Biochemist: The target is human RING finger and SPRY domain-containing protein 1 (RSPRY1): LFLKEGRQLTYEKVNLSSIRAMLNSNDVSEYLKISPHGLEARCDASSFESVRCTFCVDAGVWYYEVTVVTSGVMQIGWATRDSKFLNHEGYGIGDDEYSCAYDGCRQLIWYNARSKPHIHPCWKEGDTVGFLLDLNEKQMIFFLNGNQLPPEKQVFSSTVSGFFAAASFMSYQQCEFNFGAKPF

The starting antibody Fv, numbered sequentially along its heavy (H:) and light (L:) chains, is: VH: QVQLQESGPGLVKPSQTLSLTCSFSGFSLSTTGVYVGWIRQPSGKGLEWLAHIGYEDWTYYNPSLKSRLTISKDTSKNQVSLKITSVTAADTAVYFCARSPFWGYWFDSWGQGTLVTVSS VL: DIQMTQSTSSLSASVGDRVTITCRASQSIGSYLNWYQQKPGKAVKLLIYWASRLESGVPSRFSGSGSGTDYTLTISSLQQEDFATYFCQQSSNDPYTFGQGTKLEIK

Modelled complex:
């Protein structure tokens, strides 16, 4: 989705083409459940399950939000196509050099399987988490209920391809994505 | 008990390279999240962050000085070194090393500082 | 670069006074702000990290507050040992800049 303020890219042509920004049921680890509308995901397995969205962005400034449905461990952020879903090894989004993720349960930012703490409180049910990707300045910015963290820049040193919105879920974790269909 | 001690030449001539060493005890740079950094203070002036290096060997430099700075560590000796090339009188300052227990987000233990004067 | 401005370079106060020192960032730093105390001949001392978290061993008369771009350090009842220079520092984005300092002097 190509939106600076989180608004979905508006198609202007009548019904002949559309860009559906949703979770990609063809780019998902084995046991993640994705809702029929493609905007909600839940893990009921013991493995760390992952998904990318349907579109890849390689220029501009992009923003999406997630509503926290369950307050447990999820790693949500951005990943290139080179990021691998190693769901049975406990590796998720942020656990390689091709992805970076926000973890609101453990209060961590993940990159290259290393973590660092952030100042946000633990997320709770109903919280809104924001995800900004600035491909002009080569930075990622995470928000909790509108409060931003310092930009993350390390992931850009290893990446040469575009990014997808992406997430990983521990058992019984669930969230709902907003790629711009709802106002931010 | 965490302790840090700076050592340096005291006097350096312009255009030369300034070399500083931070020797520390009571912690290890192999510990996750631990960083050691350098901050300087010209006489009667404020503090200026120069560089820091972390447990993962990643280096961070003040962009305005990056071309002149090299930070390195020797974890087995509990030492961190800083080199500043092509010094001028503007590099005259007290140089501090300091520990961050927390990814460089704050420095909770500082050395006493060492004065370096750049003079011909 | 994020500029950190302490608008007051010197402040005179008496023992027992409530003292407030301010620090302004040129852009939002998300509460990634620290306060340090410096006395001549002594190591620099961390007082406050992440805007409002008190470092272990620092007296409770020190407190920090603020968000976004505007931050304050408050000493609720000034003691003789509190006369020093106080610096803010942001750790949000490199270079991790300090304010110019506020020297607190006895009146």
């Amino acid at each position: 989705l190509f939106l600076k303020e989180g608004r979905q890219l508006t198609y202007e042509k009548v019904n002949l083409s559309s860009i559906r920004a949703m979770l990609n049921s063809n780019d998902v680890s084995e046991y993640l459940k994705i809702s029929p509308h493609g905007l909600e995901a839940r893990c009921d397995a013991s493995s760390f399950e992952s998904v990318r969205c349907t579109f890849c962005v390689d220029a501009g400034v992009w923003y999406y939000e997630v509503t926290v449905v369950t307050s447990g461990v999820m790693q949500i952020g951005w990943a290139t196509r080179d990021s691998k879903f190693l769901n049975h090894e406990g590796y998720g989004i942020g656990d390689d050099e091709y992805s970076c993720a926000y973890d609101g349960c453990r209060q961590l930012i993940w990159y290259n399987a290393r973590s660092k703490p952030h100042i946000h409180p633990c997320w709770k049910e109903g919280d809104t988490v924001g995800f900004l990707l600035d491909l002009n300045e080569k930075q990622m910015i995470f928000f909790l209920n509108g409060n931003q963290l310092p930009p993350e820049k390390q992931v850009f040193s290893s990446t040469v391809s575009g990014f997808f919105a992406a997430a990983s879920f521990m058992s019984y974790q669930q969230c709902e994505f907003n790629f711009g269909a709802k106002p931010f | 008990q965490v302790q840090l001690q700076e050592s340096g030449p005291g006097l350096v001539k312009p255009s030369q390279t300034l070399s500083l060493t931070c020797s520390f005890s009571g912690f290890s740079l192999s510990t996750t999240g631990v960083y050691v950094g350098w901050i300087r203070q010209p006489s009667g002036k404020g503090l200026e962050w120069l560089a820091h290096i972390g447990y993962e060997d990643w280096t961070y430099y003040n962009p305005s000085l990056k071309s002149r700075l090299t930070i390195s560590k020797d974890t087995s000796k509990n030492q961190v070194s800083l080199k500043i090339t092509s010094v001028t009188a503007a590099d005259t300052a007290v140089y501090f090393c300091a520990r961050s227990p927390f990814w460089g987000y704050w420095f909770d233990s500082w050395g006493q500082g060492t004065l370096v004067t750049v003079s011909s | 670069d994020i500029q950190m401005t302490q608008s007051t370079s010197s402040l005179s106060a008496s023992v027992g006074d409530r003292v407030t020192i301010t620090c302004r960032a040129s852009q939002s730093i998300g509460s990634y702000l620290n306060w340090y105390q410096q006395k001549p001949g002594k190591a620099v001392k961390l007082l406050i990290y992440w805007a409002s978290r008190l470092e272990s061993g620092v007296p409770s008369r020190f407190s920090g507050s603020g968000s976004g771009t505007d931050y304050t350090l408050t000493i609720s009842s000034l003691q003789q040992e509190d006369f020093a220079t106080y610096f803010c520092q942001q750790s949000s984005n490199d270079p991790y800049t300090f304010g110019q300092g506020t020297k607190l002097e006895i009146k």

Structural biologist: Every structure and binding outcome here is computed rather than measured.

Biochemist: The first step is L:S31V, at a CDR-L1 serine that grazes the target's Ile119. Is binding tightened or loosened?

Structural biologist: Greatly loosened, by the look of the prediction. No reliable pose emerges, though the branched valine may fit poorly where a small polar residue sat.

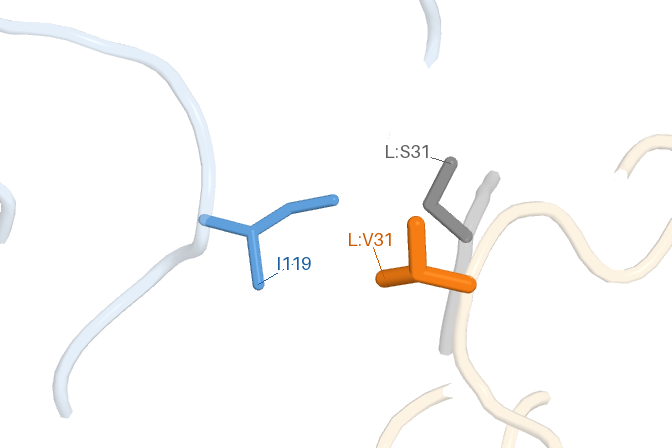
L:S31V beside target Ile119, with the old side chain gray, the new one orange and the target blue. In every panel, a dashed line is a polar contact in that particular model; the discussion ignores those that don't recur across predictions.

Biochemist: H:Tyr60, in CDR-H2, lightly touches target Gln154. Would H:Y60S strengthen the grip?

Structural biologist: No, the predicted grip is far weaker. The antibody cannot be placed with confidence; perhaps the ring supports its own loop.

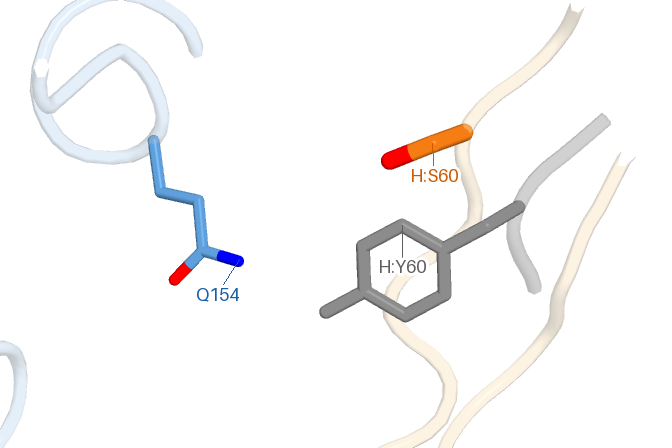
H:Y60S with target Gln154.

Biochemist: Next come L:S28D and L:N93D. L:Ser28 has no steady target contact, while L:Asn93, in CDR-L3, rests on target Pro151 and hydrogen-bonds to Lys153. Does the pair compromise binding?

Structural biologist: No, it's a slight predicted improvement, and both swaps carry forward. L:Asp93 keeps Pro151 and forms a salt bridge with Lys153, L:Asp28 brushes target Gln148, and H:Trp58 loses target Gln154. The charge pairing plausibly helps, but neither swap is isolated.

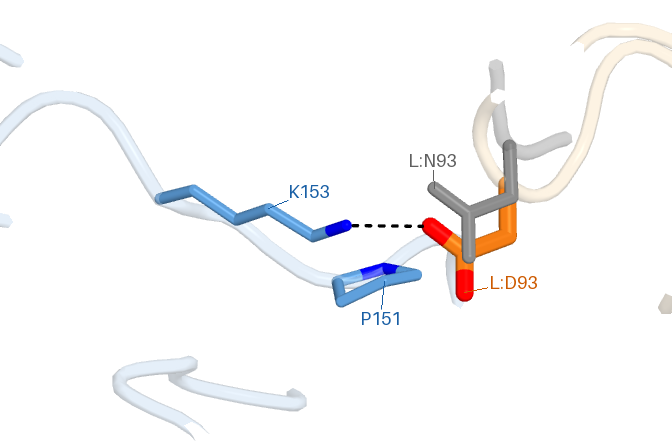
L:N93D with target Pro151 and Lys153.

Biochemist: H:Glu56 now skims target Arg114, as L:Ser31 does Ile119. What's the likely effect of H:E56S with L:S31W?

Structural biologist: Likely a large loss in binding against the best design so far. There is no trustworthy pose to inspect. Removing an acid near arginine, crowding light position 31, or both could be responsible.

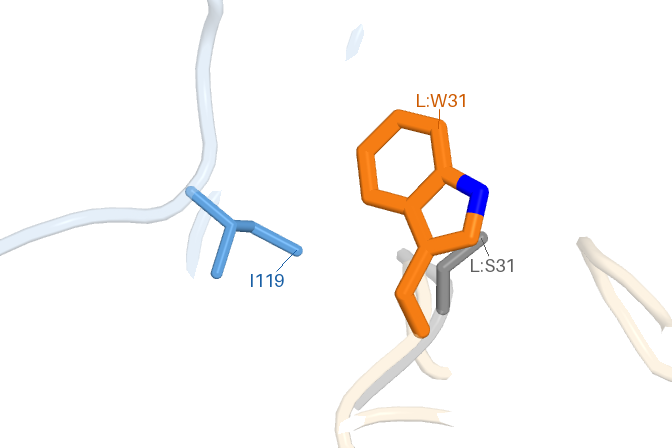
L:S31W with target Ile119.

Biochemist: H:Trp58 lies against target Tyr111 and Arg114, and L:Asp93 holds Pro151 and Lys153. Is H:W58S with L:D93N favourable or unfavourable?

Structural biologist: Strongly unfavourable, as computed, with no dependable pose. Losing a broad aromatic surface and a salt bridge together may weaken two parts of the interface at once.

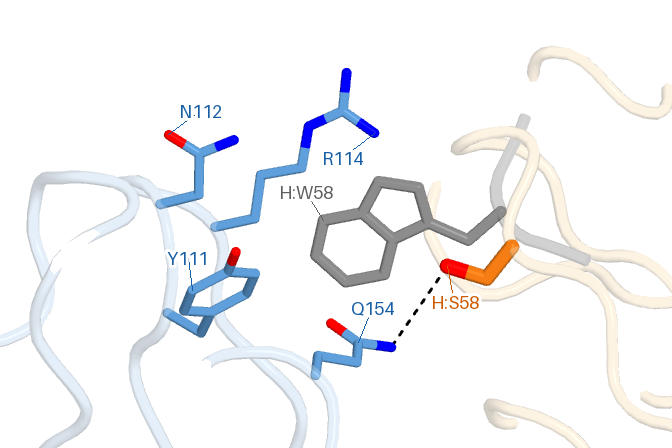
H:W58S with target Tyr111, Asn112, Arg114 and Gln154.

Biochemist: From those same contacts, does H:W58I with L:D93N tighten or loosen binding?

Structural biologist: It loosens it sharply in the prediction. The placement is again uncertain, but a branched hydrophobic residue apparently cannot replace the ring, at least with asparagine at light position 93.

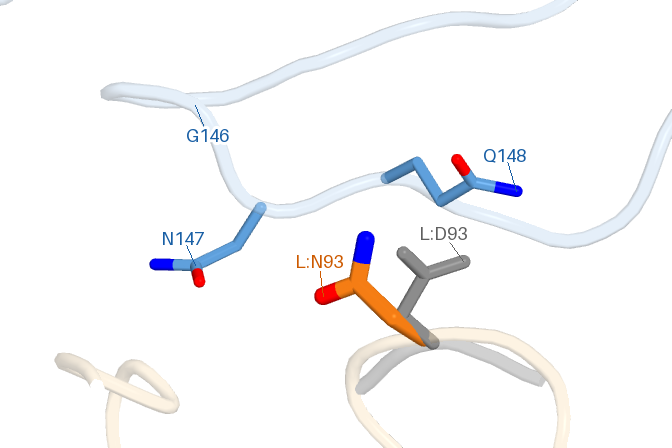
L:D93N, with the old binder laid onto the new pose, and target Gly146, Asn147 and Gln148.

Biochemist: Would H:W58P with L:D93N, replacing the same two residues, strengthen the grip?

Structural biologist: No, the modelled grip weakens greatly, and no pose is convincing. Proline may distort the CDR-H2 backbone, although the shared L:D93N prevents blaming heavy position 58 alone.

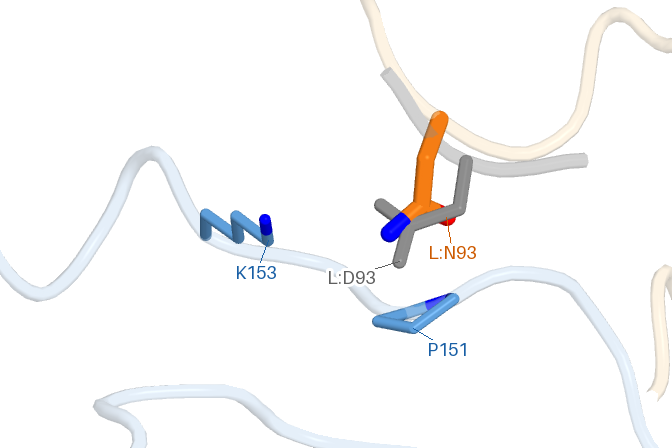
L:D93N with target Pro151 and Lys153.

Biochemist: H:W58E alone removes the ring from Tyr111 and Arg114, leaving L:Asp93 in place. Does that compromise binding?

Structural biologist: No, it's predicted to roughly match the best design so far, which stays unchanged. H:Glu58 only grazes Arg114, but H:Glu56 gains a salt bridge and a backbone hydrogen bond with that arginine, and H:Tyr105 settles on target Pro117. These gains may offset the lost packing.

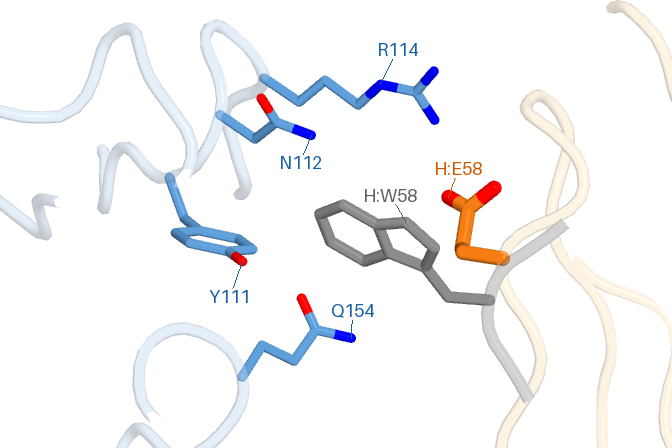
H:W58E with target Tyr111, Asn112, Arg114 and Gln154.

Biochemist: H:Glu56 only just reaches Arg114, and L:Gly30 brushes target Ile119 and Gln148. What's the likely effect of H:E56D with L:G30A?

Structural biologist: Likely a gain in binding, and both swaps are kept. H:Asp56 lies against Arg114 and forms a salt bridge, while L:Ala30 meets target Leu149 and Pro150. L:Ser92 also gains Pro150, though L:Asp93 loses Pro151 and L:Asp94 loses its bridge to Lys153. The shorter acid may position its charge better, and the methyl suits a nonpolar patch, but I can't divide the credit.

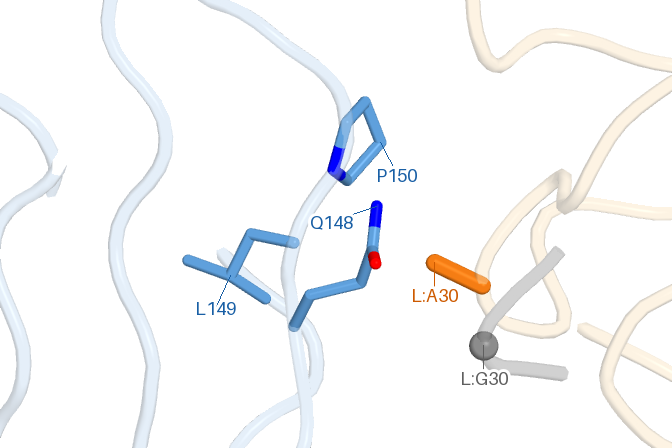
L:G30A with target Gln148, Leu149 and Pro150.

Biochemist: H:Gly54, in CDR-H2, makes no consistent target contact. Is H:G54E favourable or unfavourable?

Structural biologist: Neither; the prediction looks neutral, so glycine stays. H:Glu54 forms a salt bridge with Arg114, which perhaps adds little because H:Asp56 already pairs with that charge.

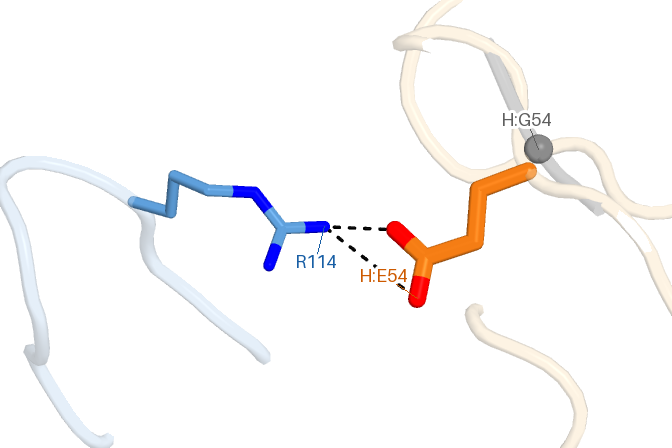
H:G54E with target Arg114.

Biochemist: The next step combines H:D56E, at that partner of Arg114, with L:W50Y, where the CDR-L2 tryptophan covers target His118 and Ile119. Is binding tightened or loosened?

Structural biologist: Much loosened, going by the prediction, with no reliable placement. Tyrosine may cover that surface less fully, and the longer acid may pair less well with Arg114; either could matter.

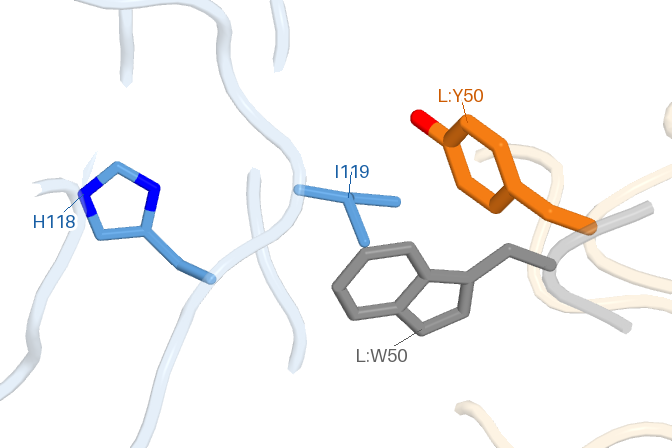
L:W50Y with target His118 and Ile119.

Biochemist: Back at H:Gly54, which has no steady partner, would H:G54A strengthen the grip?

Structural biologist: Yes, it strengthens predicted binding and becomes the best design so far. H:Ala54 scarcely touches Arg114, but H:Tyr60 gains a hydrogen bond to it. Alanine is less flexible than glycine and may steady the loop without glutamate's extra bulk and charge.

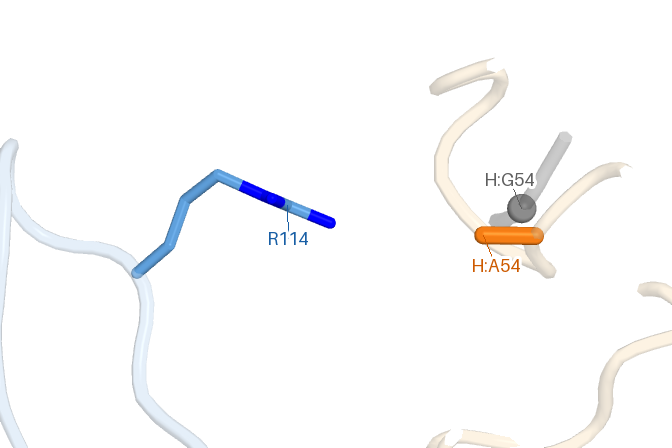
H:G54A with target Arg114.

Biochemist: H:Trp58 now rests on Arg114, and L:Ala30 on Leu149 and Pro150. Does H:W58D with L:A30Y compromise binding?

Structural biologist: No, computed binding is about level, and neither swap is kept. H:Asp58 forms a salt bridge with Arg114. L:Tyr30 spreads over target Gln148 through Pro151 and hydrogen-bonds to Gln148, while L:Arg53 bonds to the Ile119 backbone. Losing the tryptophan packing and H:Tyr60's bond to Arg114 may cancel those gains.

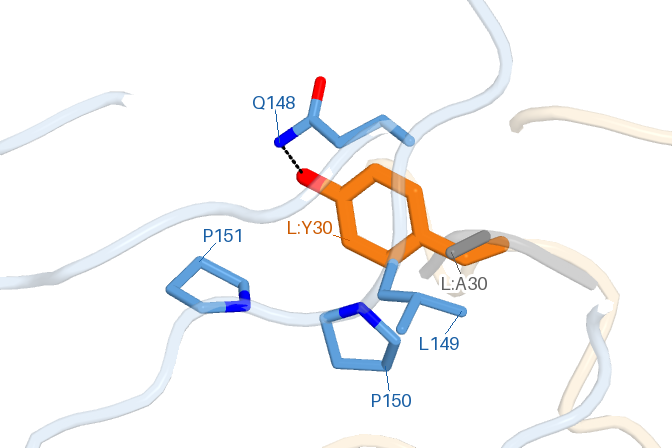
L:A30Y with target Gln148, Leu149, Pro150 and Pro151.

Biochemist: H:Trp103, in CDR-H3, hydrogen-bonds to the target's Ser115 backbone and presses against Lys116 and Pro117; L:Ala30 still meets Leu149 and Pro150. What's the likely effect of H:W103M with L:A30F?

Structural biologist: Likely a large loss in binding. H:Met103 keeps the packing but lacks the hydrogen bond. L:Phe30 covers Gln148 through Pro151, L:Trp50 gains Pro117, and L:Arg53 bonds to the Ile119 backbone. Since a similar ring at light position 30 is tolerated in the previous step, I suspect the missing indole, though neither swap is tested alone.

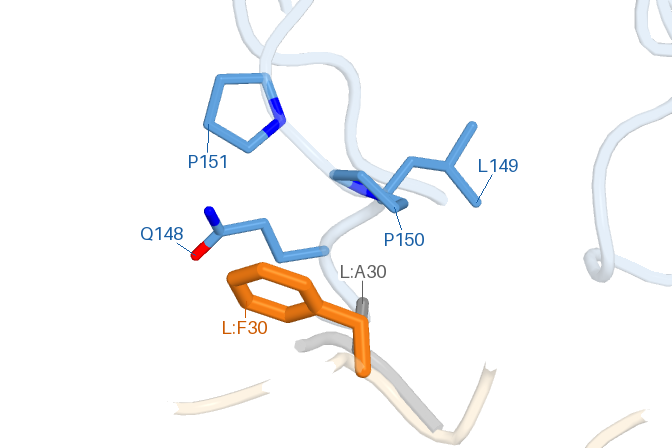
L:A30F with target Gln148, Leu149, Pro150 and Pro151.

Biochemist: Which design ranks highest overall?

Structural biologist: The one carrying H:G54A, H:E56D, L:S28D, L:G30A and L:N93D, which has a confidently modelled interface and far better predicted binding than the start: VH: QVQLQESGPGLVKPSQTLSLTCSFSGFSLSTTGVYVGWIRQPSGKGLEWLAHIAYDDWTYYNPSLKSRLTISKDTSKNQVSLKITSVTAADTAVYFCARSPFWGYWFDSWGQGTLVTVSS VL: DIQMTQSTSSLSASVGDRVTITCRASQDIASYLNWYQQKPGKAVKLLIYWASRLESGVPSRFSGSGSGTDYTLTISSLQQEDFATYFCQQSSDDPYTFGQGTKLEIK

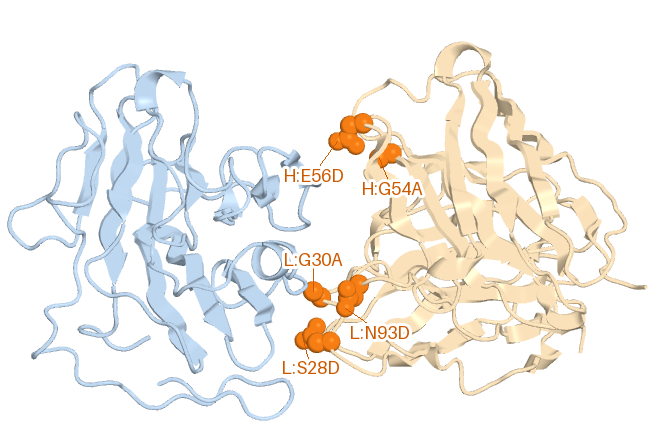
The whole final complex, with the target pale blue, the binder pale orange and side chains that differ from the start as orange spheres.

Biochemist: What does this target want from a binder?

Structural biologist: The predictions favour aromatic residues along target Ser115 to Ile119. H:Phe102 and L:Trp50 supply packing, while H:Trp103, H:Tyr105 and L:Tyr32 both pack and hydrogen-bond to the target backbone. They also favour acids facing two positive charges: L:Asp93 at Lys153, and H:Asp56 at Arg114, supported by H:Trp58 and H:Tyr60. Alanine suits heavy position 54, as well as light position 30 against Leu149 and Pro150.

Extra acids around Arg114 bring no clear predicted gain. Avoid valine or tryptophan at light position 31 and serine at heavy position 60. On the evidence of paired swaps, also avoid replacing H:Trp103 or L:Trp50, or giving up H:Trp58 and L:Asp93 together.